An arginine, set in a helix just beyond a glycine-rich loop, gives a positive charge to the binding site considered here. The target is an acylphosphatase from Negativicutes, and the binder is a helical minibinder of 88 residues. All the structures and outcomes that follow are computed predictions, plausible but never checked by measurement.

The target sequence is: MADLVRYFGTATGRVQGVGFRMFVQQNALELGITGWVKNMDDGTVTMEVQGTQEAIDRLEEVIRQGNYFIKVQSFGLEVRDVIAMERRFDIRY

The starting binder is: SEFLKQFSHEEQLEIFKEIADIIEEVVDEYLPDSEEVRDLRNYLRMFRNRNKELMKKIESGEEVPEEELEEMEEVAELMLRMLIQFLQ

The two are predicted to dock like this:
């Protein structure tokens, strides 16, 4: 039985207006990760991600890789307390 | 996808353009202005510009790697998922 961990994440770069929140959500859902992702007024994107460490490591790889439209310049993760009974990954507005 | 592999690269880019046209028409007709709708419109604009760029490469005889067409397919899927979410 794998233990859950939770992180707060911040992405900088070309990450707003390029479908990045949906990109994160779709990859998170495929990896069994729960949490949320949100555009910030300063041009960054923040998120909270909860899942196995292995799933979160994979999500980070995918985020840093991006695609032709999504260009992540920096991405940092900070540990947070696990939330019980979280079942969704939501885009917040 | 296996569906798109039956088409030439030029035909695939034409299909991507048609998908973008349909998405934009639905956005224009049915969706109110909002931050998320503006996001999708900006994504459509960038997608169309890239599609034109790839078409010009094919027309000039330049090689377009298969990975770039696969990426365009993935982006089209993401835009369709955005559209579906906004319509619910």
């Amino acid at each position: 039985m794998a233990d859950l961990v939770r992180y707060f994440g911040t992405a900088t770069g070309r990450v707003q207006g390029v479908g990045f929140r949906m990109f994160v959500q779709q990859n998170a859902l495929e990896l069994g990760i729960t949490g949320w992702v949100k555009n910030m007024d300063d041009g960054t994107v923040t998120m909270e991600v909860q899942g196995t460490q292995e799933a979160i490591d994979r999500l980070e790889e995918v985020i840093r890789q991006g695609n032709y439209f999504i260009k992540v310049q920096s991405f940092g993760l900070e540990v947070r307390d696990v939330i019980a009974m979280e079942r969704r990954f939501d885009i917040r507005y | 996808s296996e569906f798109l592999k039956q088409f030439s690269h030029e035909e695939q880019l034409e299909i991507f353009k048609e998908i973008a046209d349909i998405i934009e028409e639905v956005v224009d007709e049915y969706l109110p202005d909002s931050e998320e709708v503006r996001d999708l419109r900006n994504y459509l604009r960038m997608f169309r510009n890239r599609n034109k760029e790839l078409m010009k490469k094919i027309e000039s005889g330049e090689e377009v790697p298969e990975e770039e067409l696969e990426e365009m397919e993935e982006v089209a899927e993401l835009m369709l998922r955005m559209l579906i979410q906004f319509l619910q």

The arginine is target Arg21, and the loop before it includes Gly17, Val18 and Gly19. Nearby on the target lie Met22, Phe23 and Gln26 in the helix, Asn67, Tyr68 and Phe69 in another loop, and Tyr93 at the chain's end. The binder meets this surface with helix 3, including residues 36 to 53, and helix 4, including residues 71 to 85. Each mutant is made from the best design so far, called the incumbent, and is compared with it.

The binder bearing Glu36Met is predicted to stick to the target about as well as the incumbent. The helix 3 glutamate rests against target Tyr93, and methionine keeps that contact while also reaching target Met22 and Ile91. The added nonpolar contact brings no evident benefit, so the starting design stays.

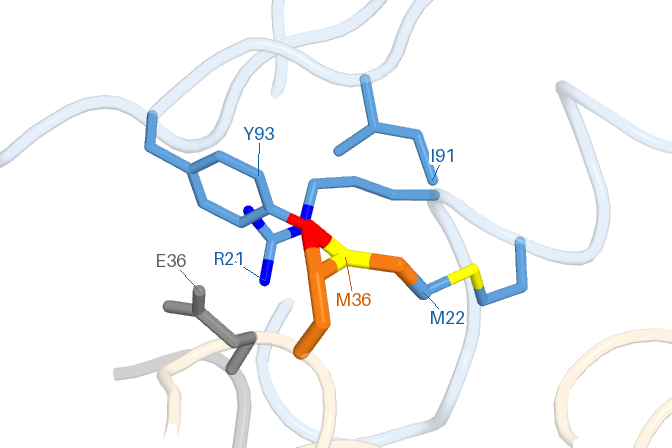
Binder Glu36Met near target Arg21, Met22, Ile91 and Tyr93, with the old side chain in gray, the new one in orange and target residues in blue. The close-ups each come from a single predicted structure, whose polar contacts are dashed; some don't hold up in repeat predictions, and the text doesn't count them.

The Glu36Asp/Leu78Phe mutation boosts predicted affinity for the target. Where glutamate simply lay against target Tyr93, the shorter aspartate also hydrogen-bonds to it and forms a salt bridge with target Arg21. In helix 4, phenylalanine keeps the leucine's contacts with target Phe23 and Gln26 but gives up Met22. Binder Glu35 also engages target Arg21 and Asn39. Either charge pairing or aromatic packing could account for the gain, and both replacements pass into the new incumbent.

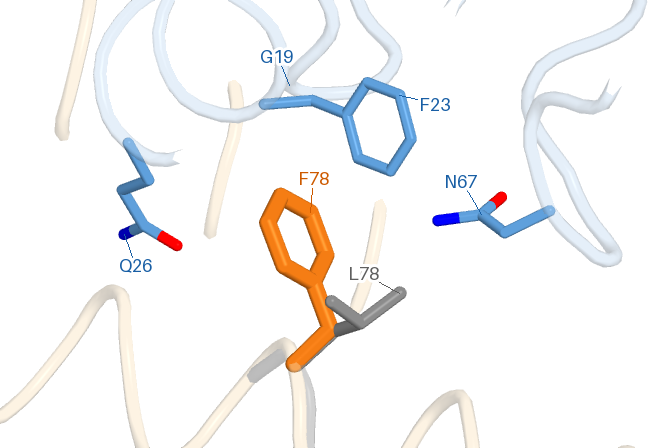
Binder Leu78Phe near target Gly19, Phe23, Gln26 and Asn67, with the old binder superimposed on the new pose.

Consider Glu35Gln, which greatly worsens predicted binding. Binder Glu35, in helix 3, forms a salt bridge with target Arg21 and a hydrogen bond with target Asn39, whereas the mutant cannot be placed reliably on the target. Glutamine has nearly the same shape but no charge, which suggests that the charge matters. The incumbent keeps its glutamate.

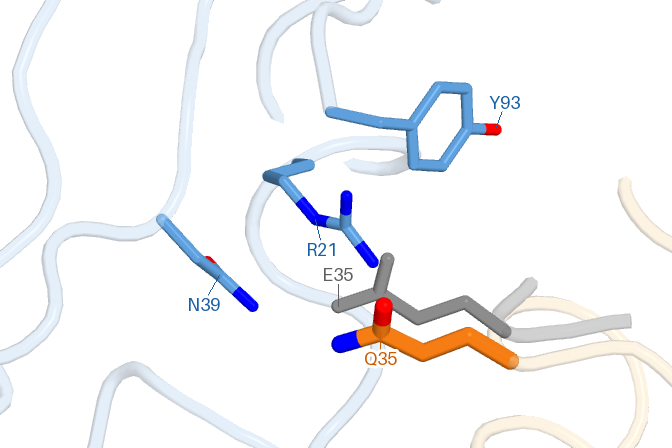
Binder Glu35Gln near target Arg21, Asn39 and Tyr93.

If Phe86Met is engineered into this binder, the target is expected to find it an essentially unchanged partner. Both side chains lie against target Met22 from the end of helix 4, and binder Asp36 now touches that methionine too. An aromatic ring seems unnecessary here, but the mutant offers no advantage and is set aside.

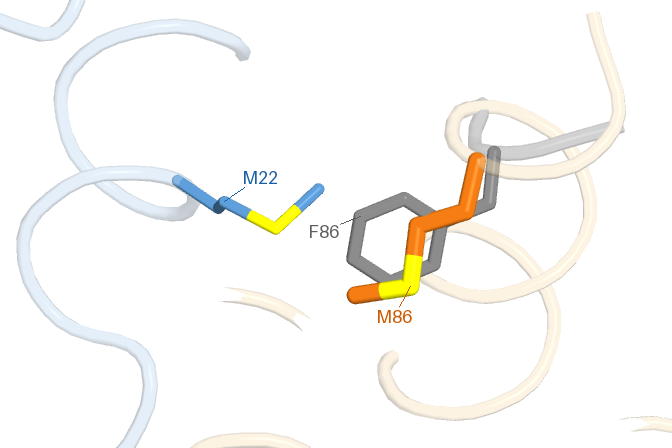
Binder Phe86Met beside target Met22.

The binder bearing Tyr43Phe is predicted to hold the target less well than the incumbent. This helix 3 tyrosine sits against target Val18 and Phe69 and hydrogen-bonds to target Asn67. Phenylalanine keeps the nonpolar contacts and adds target Gly19, but lacks the hydroxyl for that bond. Binder Asn42 also loses its hydrogen bond to the backbone of target Gly17. Keeping the ring without its polar anchor appears to be a poor trade, and the tyrosine stays for the next mutant.

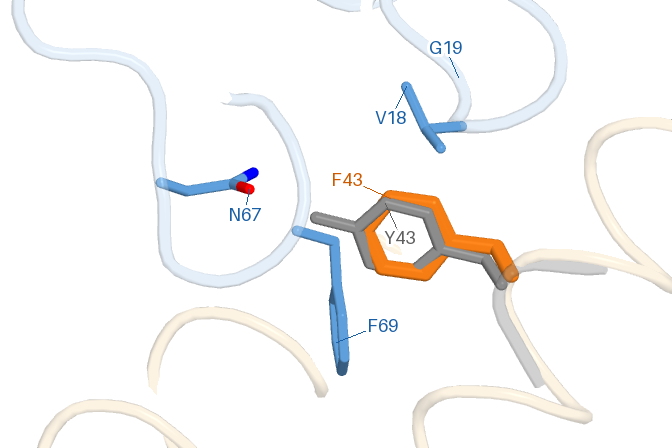
Binder Tyr43Phe among target Val18, Gly19, Asn67 and Phe69.

The Asp39Glu/Phe86Leu mutation severely compromises predicted affinity. In the incumbent, Asp39 of helix 3 fits against target Gly17 and Gly19 while pairing with target Arg21, and binder Phe86 touches target Met22. The mutant has no dependable bound arrangement. A longer acid might fit badly so close to the loop backbone, but this pair alone cannot assign the blame. Neither replacement is kept.

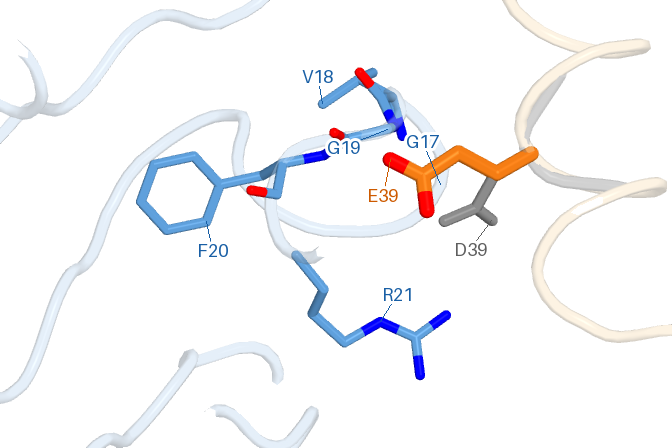
Binder Asp39Glu near target residues Gly17 through Arg21, with the mutant superimposed on the earlier design's pose.

Next is Glu35Asp, which tends to weaken binding in the prediction. Aspartate retains the charge but is one methylene shorter, and it only grazes target Arg21, losing both the salt bridge and the hydrogen bond to target Asn39. Binder Gln85 also loses its hydrogen bond to target Gln26. In this incumbent, which is retained, reach appears to matter along with charge.

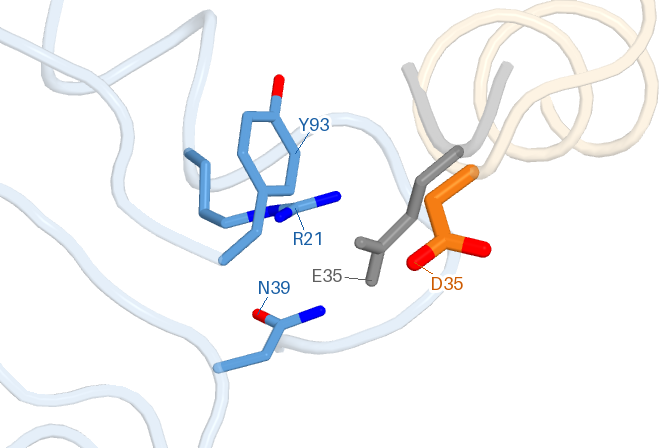
Binder Glu35Asp near target Arg21, Asn39 and Tyr93.

With Glu74Ser engineered into the binder, the target should, by prediction, find it much the same partner. The helix 4 glutamate only brushes target Asn67, and serine makes no lasting contact, so there is little to lose. Binder Glu68 and Met72 pick up contacts with target Tyr68 without changing the outcome, and the incumbent stands.

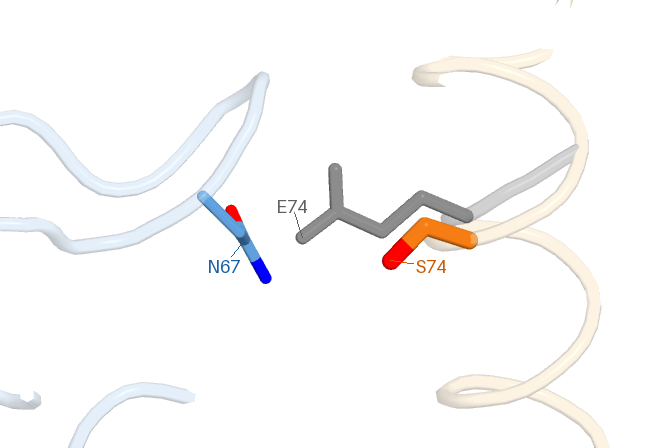
Binder Glu74Ser beside target Asn67.

The binder bearing Phe78Gly is modelled as sticking less well than the incumbent. Removing the ring gives up the contacts with target Phe23 and Gln26, leaving only a faint touch on target Phe69. The binder shifts, and its Glu35 loses hold of target Arg21 and Asn39. The ring may help to seat the whole binder, although glycine could also destabilize helix 4. The mutant is discarded.

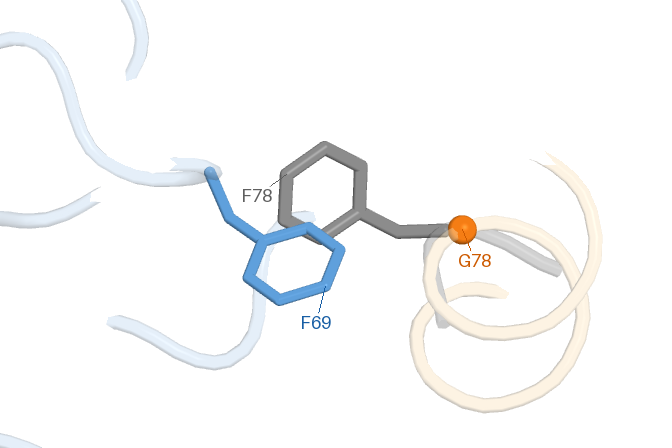
Binder Phe78Gly near target Phe69, with the old binder superimposed on the new pose.

The Asn42His/Glu71Tyr mutation sharply lowers predicted affinity. Binder Asn42, in helix 3, normally hydrogen-bonds to the backbone of target Gly17, while binder Glu71, in helix 4, leans on target Tyr68. With rings at both positions, no credible complex emerges. Either larger side chain could be responsible, and both are dropped.

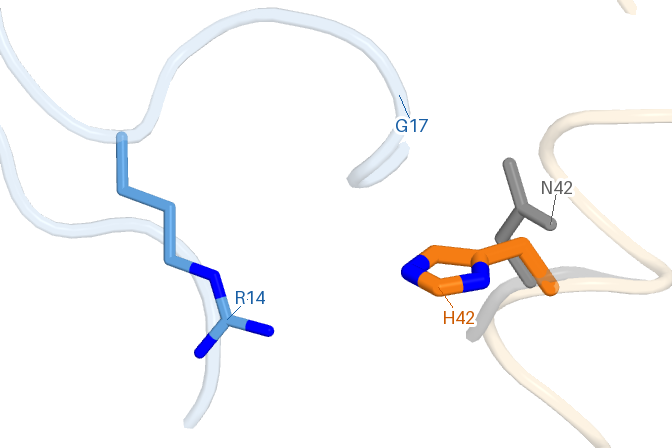
Binder Asn42His near target Arg14 and Gly17.

Now take Phe86Leu alone, which improves predicted binding. Leucine touches target Met22 just as phenylalanine does, and the only other change is that binder Asp39 loses contact with target Gly19. The contacts do not explain the gain, though a compact, branched side chain may fit better than phenylalanine or methionine. This mutant becomes the incumbent, and its result points to Asp39Glu as the likely culprit in the earlier pair.

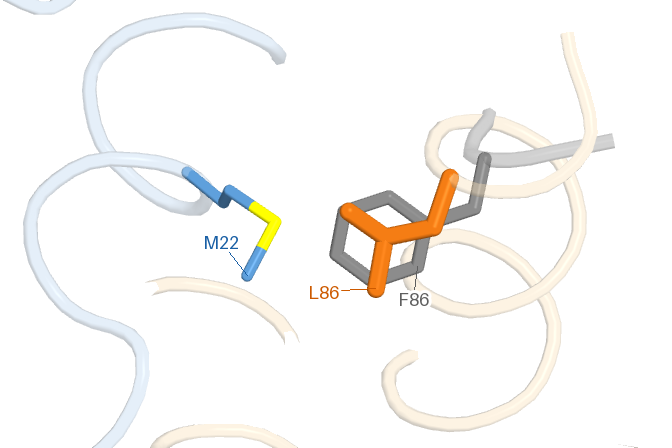
Binder Phe86Leu beside target Met22.

If Asn42Asp/Phe47Ile is introduced, the target is expected to find the binder a far looser partner. Aspartate loses the asparagine's hydrogen bond to the backbone of target Gly17, and binder Asp39 loses contact with that glycine as well. Isoleucine, also in helix 3, meets target Phe69 more fully than the phenylalanine did. A carboxylate cannot donate a hydrogen bond as an amide can, which may explain the loss, but the two replacements are not separated. The incumbent remains.

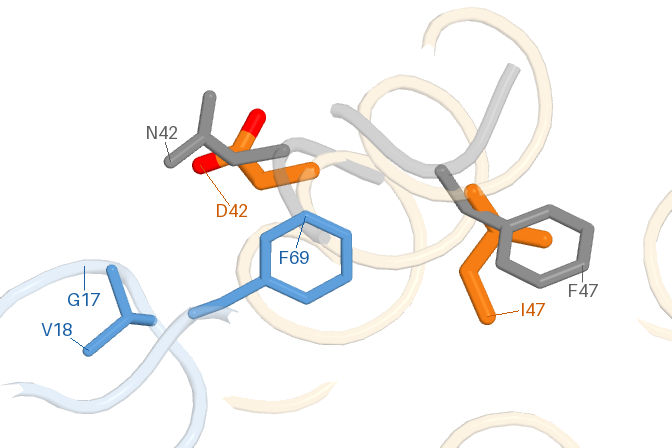
Binder Asn42Asp/Phe47Ile near target Gly17, Val18 and Phe69.

The binder bearing Asn42Tyr is predicted to stick far less well than the incumbent. Tyrosine hydrogen-bonds to target Arg14 and lies against target Val18, but it abandons the bond to the Gly17 backbone, and binder Met46 loses contact with target Val18. New contacts apparently cannot substitute for a small amide matched to this loop, a reading consistent with the histidine and aspartate mutants. Asparagine is retained.

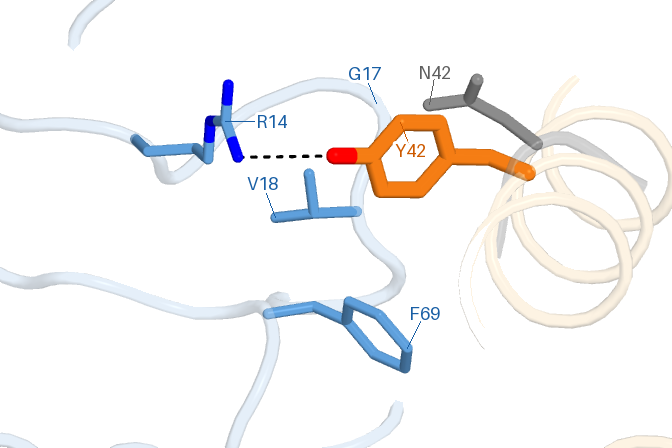
Binder Asn42Tyr among target Arg14, Gly17, Val18 and Phe69.

The Asp39Ala/Phe78Leu mutation greatly compromises computed affinity. Alanine cannot keep the salt bridge to target Arg21, and the binder adopts a different pose. Its residue 39 leaves target Gly17 and just skims Tyr68, while residue 78 moves from target Phe23 to Val18 and Phe69. Two probable anchors are altered at once, so their shares of the loss are unknown, and the mutant is not kept.

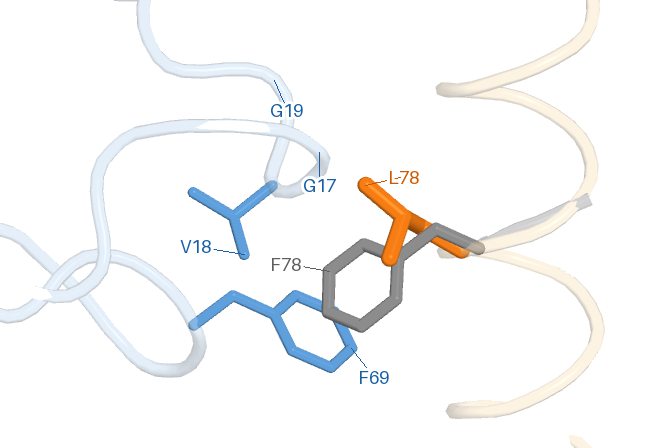
Binder Phe78Leu near target Gly17, Val18, Gly19 and Phe69, with the old binder superimposed on the new pose.

Consider Tyr43Leu, which greatly improves predicted binding. Leucine preserves the contacts with target Val18 and Phe69 while giving up the hydrogen bond to target Asn67. Binder Asp39 and Phe78 now reach target Gly19, and binder Val75 reaches Asn67, although binder Met46 leaves Val18. Phenylalanine also lacked the hydroxyl yet fared worse, so the benefit probably comes from leucine's smaller size and shape, which may let both helices settle against the target. This mutant is the new incumbent.

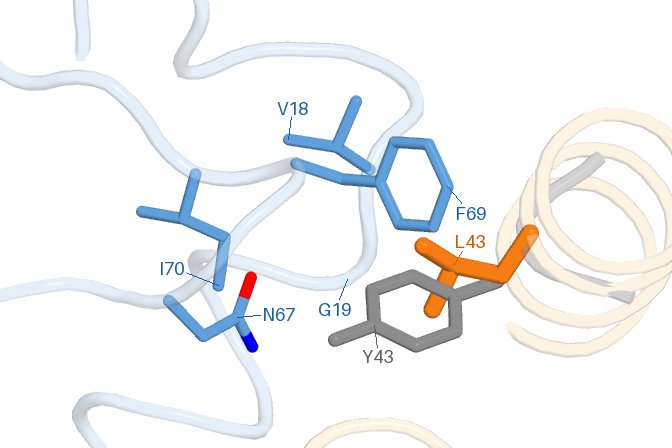
Binder Tyr43Leu among target Val18, Gly19, Asn67, Phe69 and Ile70.

If Glu71Gln is engineered into this binder, the predicted partnership is about as tight as before. Glutamine rests on target Tyr68 as glutamate does, and binder Glu68 gains a hydrogen bond to the same tyrosine. The charge at binder position 71 seems dispensable, and the incumbent is unchanged.

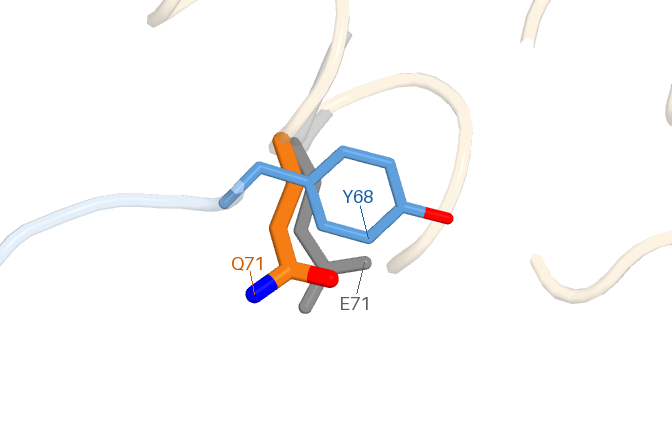
Binder Glu71Gln beside target Tyr68.

The binder bearing Phe78Leu alone is predicted to grip the target far less well than the incumbent. Leucine still touches target Gly19 and Phe23 and even adds Met22, so its own contacts do not explain the drop. Along helix 3, however, Glu35, Asp36 and Asp39 lose contact with target Tyr93, Met22 and Gly19, respectively. As the glycine mutant also suggests, the ring may position the binder so that distant contacts can form. Phenylalanine stays.

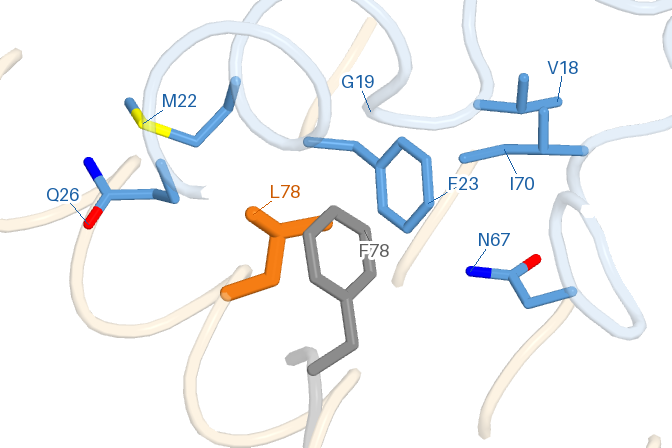
Binder Phe78Leu among target Val18, Gly19, Met22, Phe23, Gln26, Asn67 and Ile70.

The Glu35Asp/Glu71Ala mutation largely spares predicted affinity. Aspartate again loses the salt bridge to target Arg21 but stays against target Tyr93, and alanine still touches target Tyr68. Binder Glu68 gains a hydrogen bond to that tyrosine, and binder Met46 regains target Val18. Shortening residue 35 was costly earlier, so either the intervening replacements or the alanine may cushion it here. The incumbent is retained.

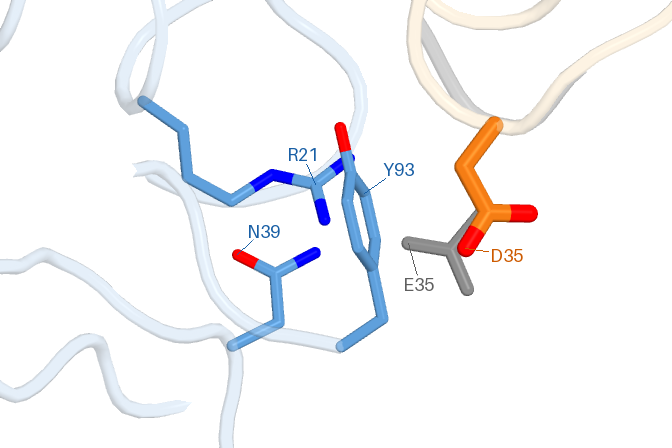
Binder Glu35Asp near target Arg21, Asn39 and Tyr93.

The best design overall therefore carries Glu36Asp/Tyr43Leu/Leu78Phe/Phe86Leu. It is predicted to bind far better than the starting design, with a confidently modelled interface.

Its sequence is: SEFLKQFSHEEQLEIFKEIADIIEEVVDEYLPDSEDVRDLRNLLRMFRNRNKELMKKIESGEEVPEEELEEMEEVAEFMLRMLIQLLQ

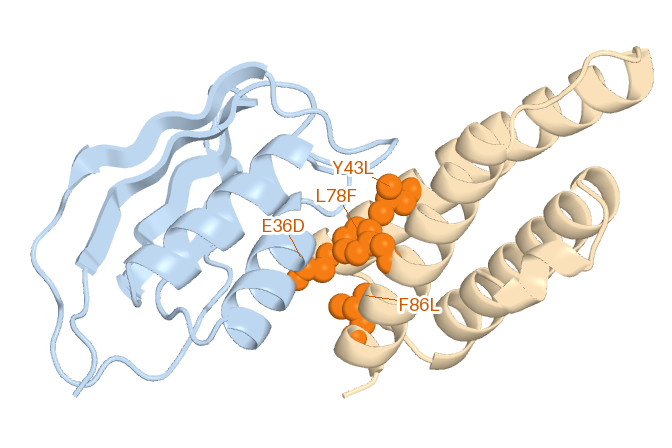
The whole final complex, with the target in pale blue, the binder in pale orange and the side chains that differ from the start as orange spheres.

For this target, the predictions favor a cluster of binder acids around target Arg21: Glu35, Asp36 and Asp39. Aspartate at 36 also hydrogen-bonds to target Tyr93, though its benefit is seen only together with Phe78. Position 35 appears to need a negative charge, with glutamate the safer length, and both mutants that alter Asp39 fare badly. Binder position 42 favors asparagine, whose small amide bonds to the backbone of target Gly17.

The nonpolar positions call for particular shapes. The predictions favor leucine at binder position 43 against target Val18 and Phe69, phenylalanine at 78 against target Gly19 and Phe23, and leucine at 86 against target Met22. Binder position 74 tolerates serine, and 71 tolerates glutamine and, in combination, alanine. The changes to avoid are neutralizing residue 35, disturbing Asp39 or Asn42, returning a ring to position 43 and removing the ring from position 78.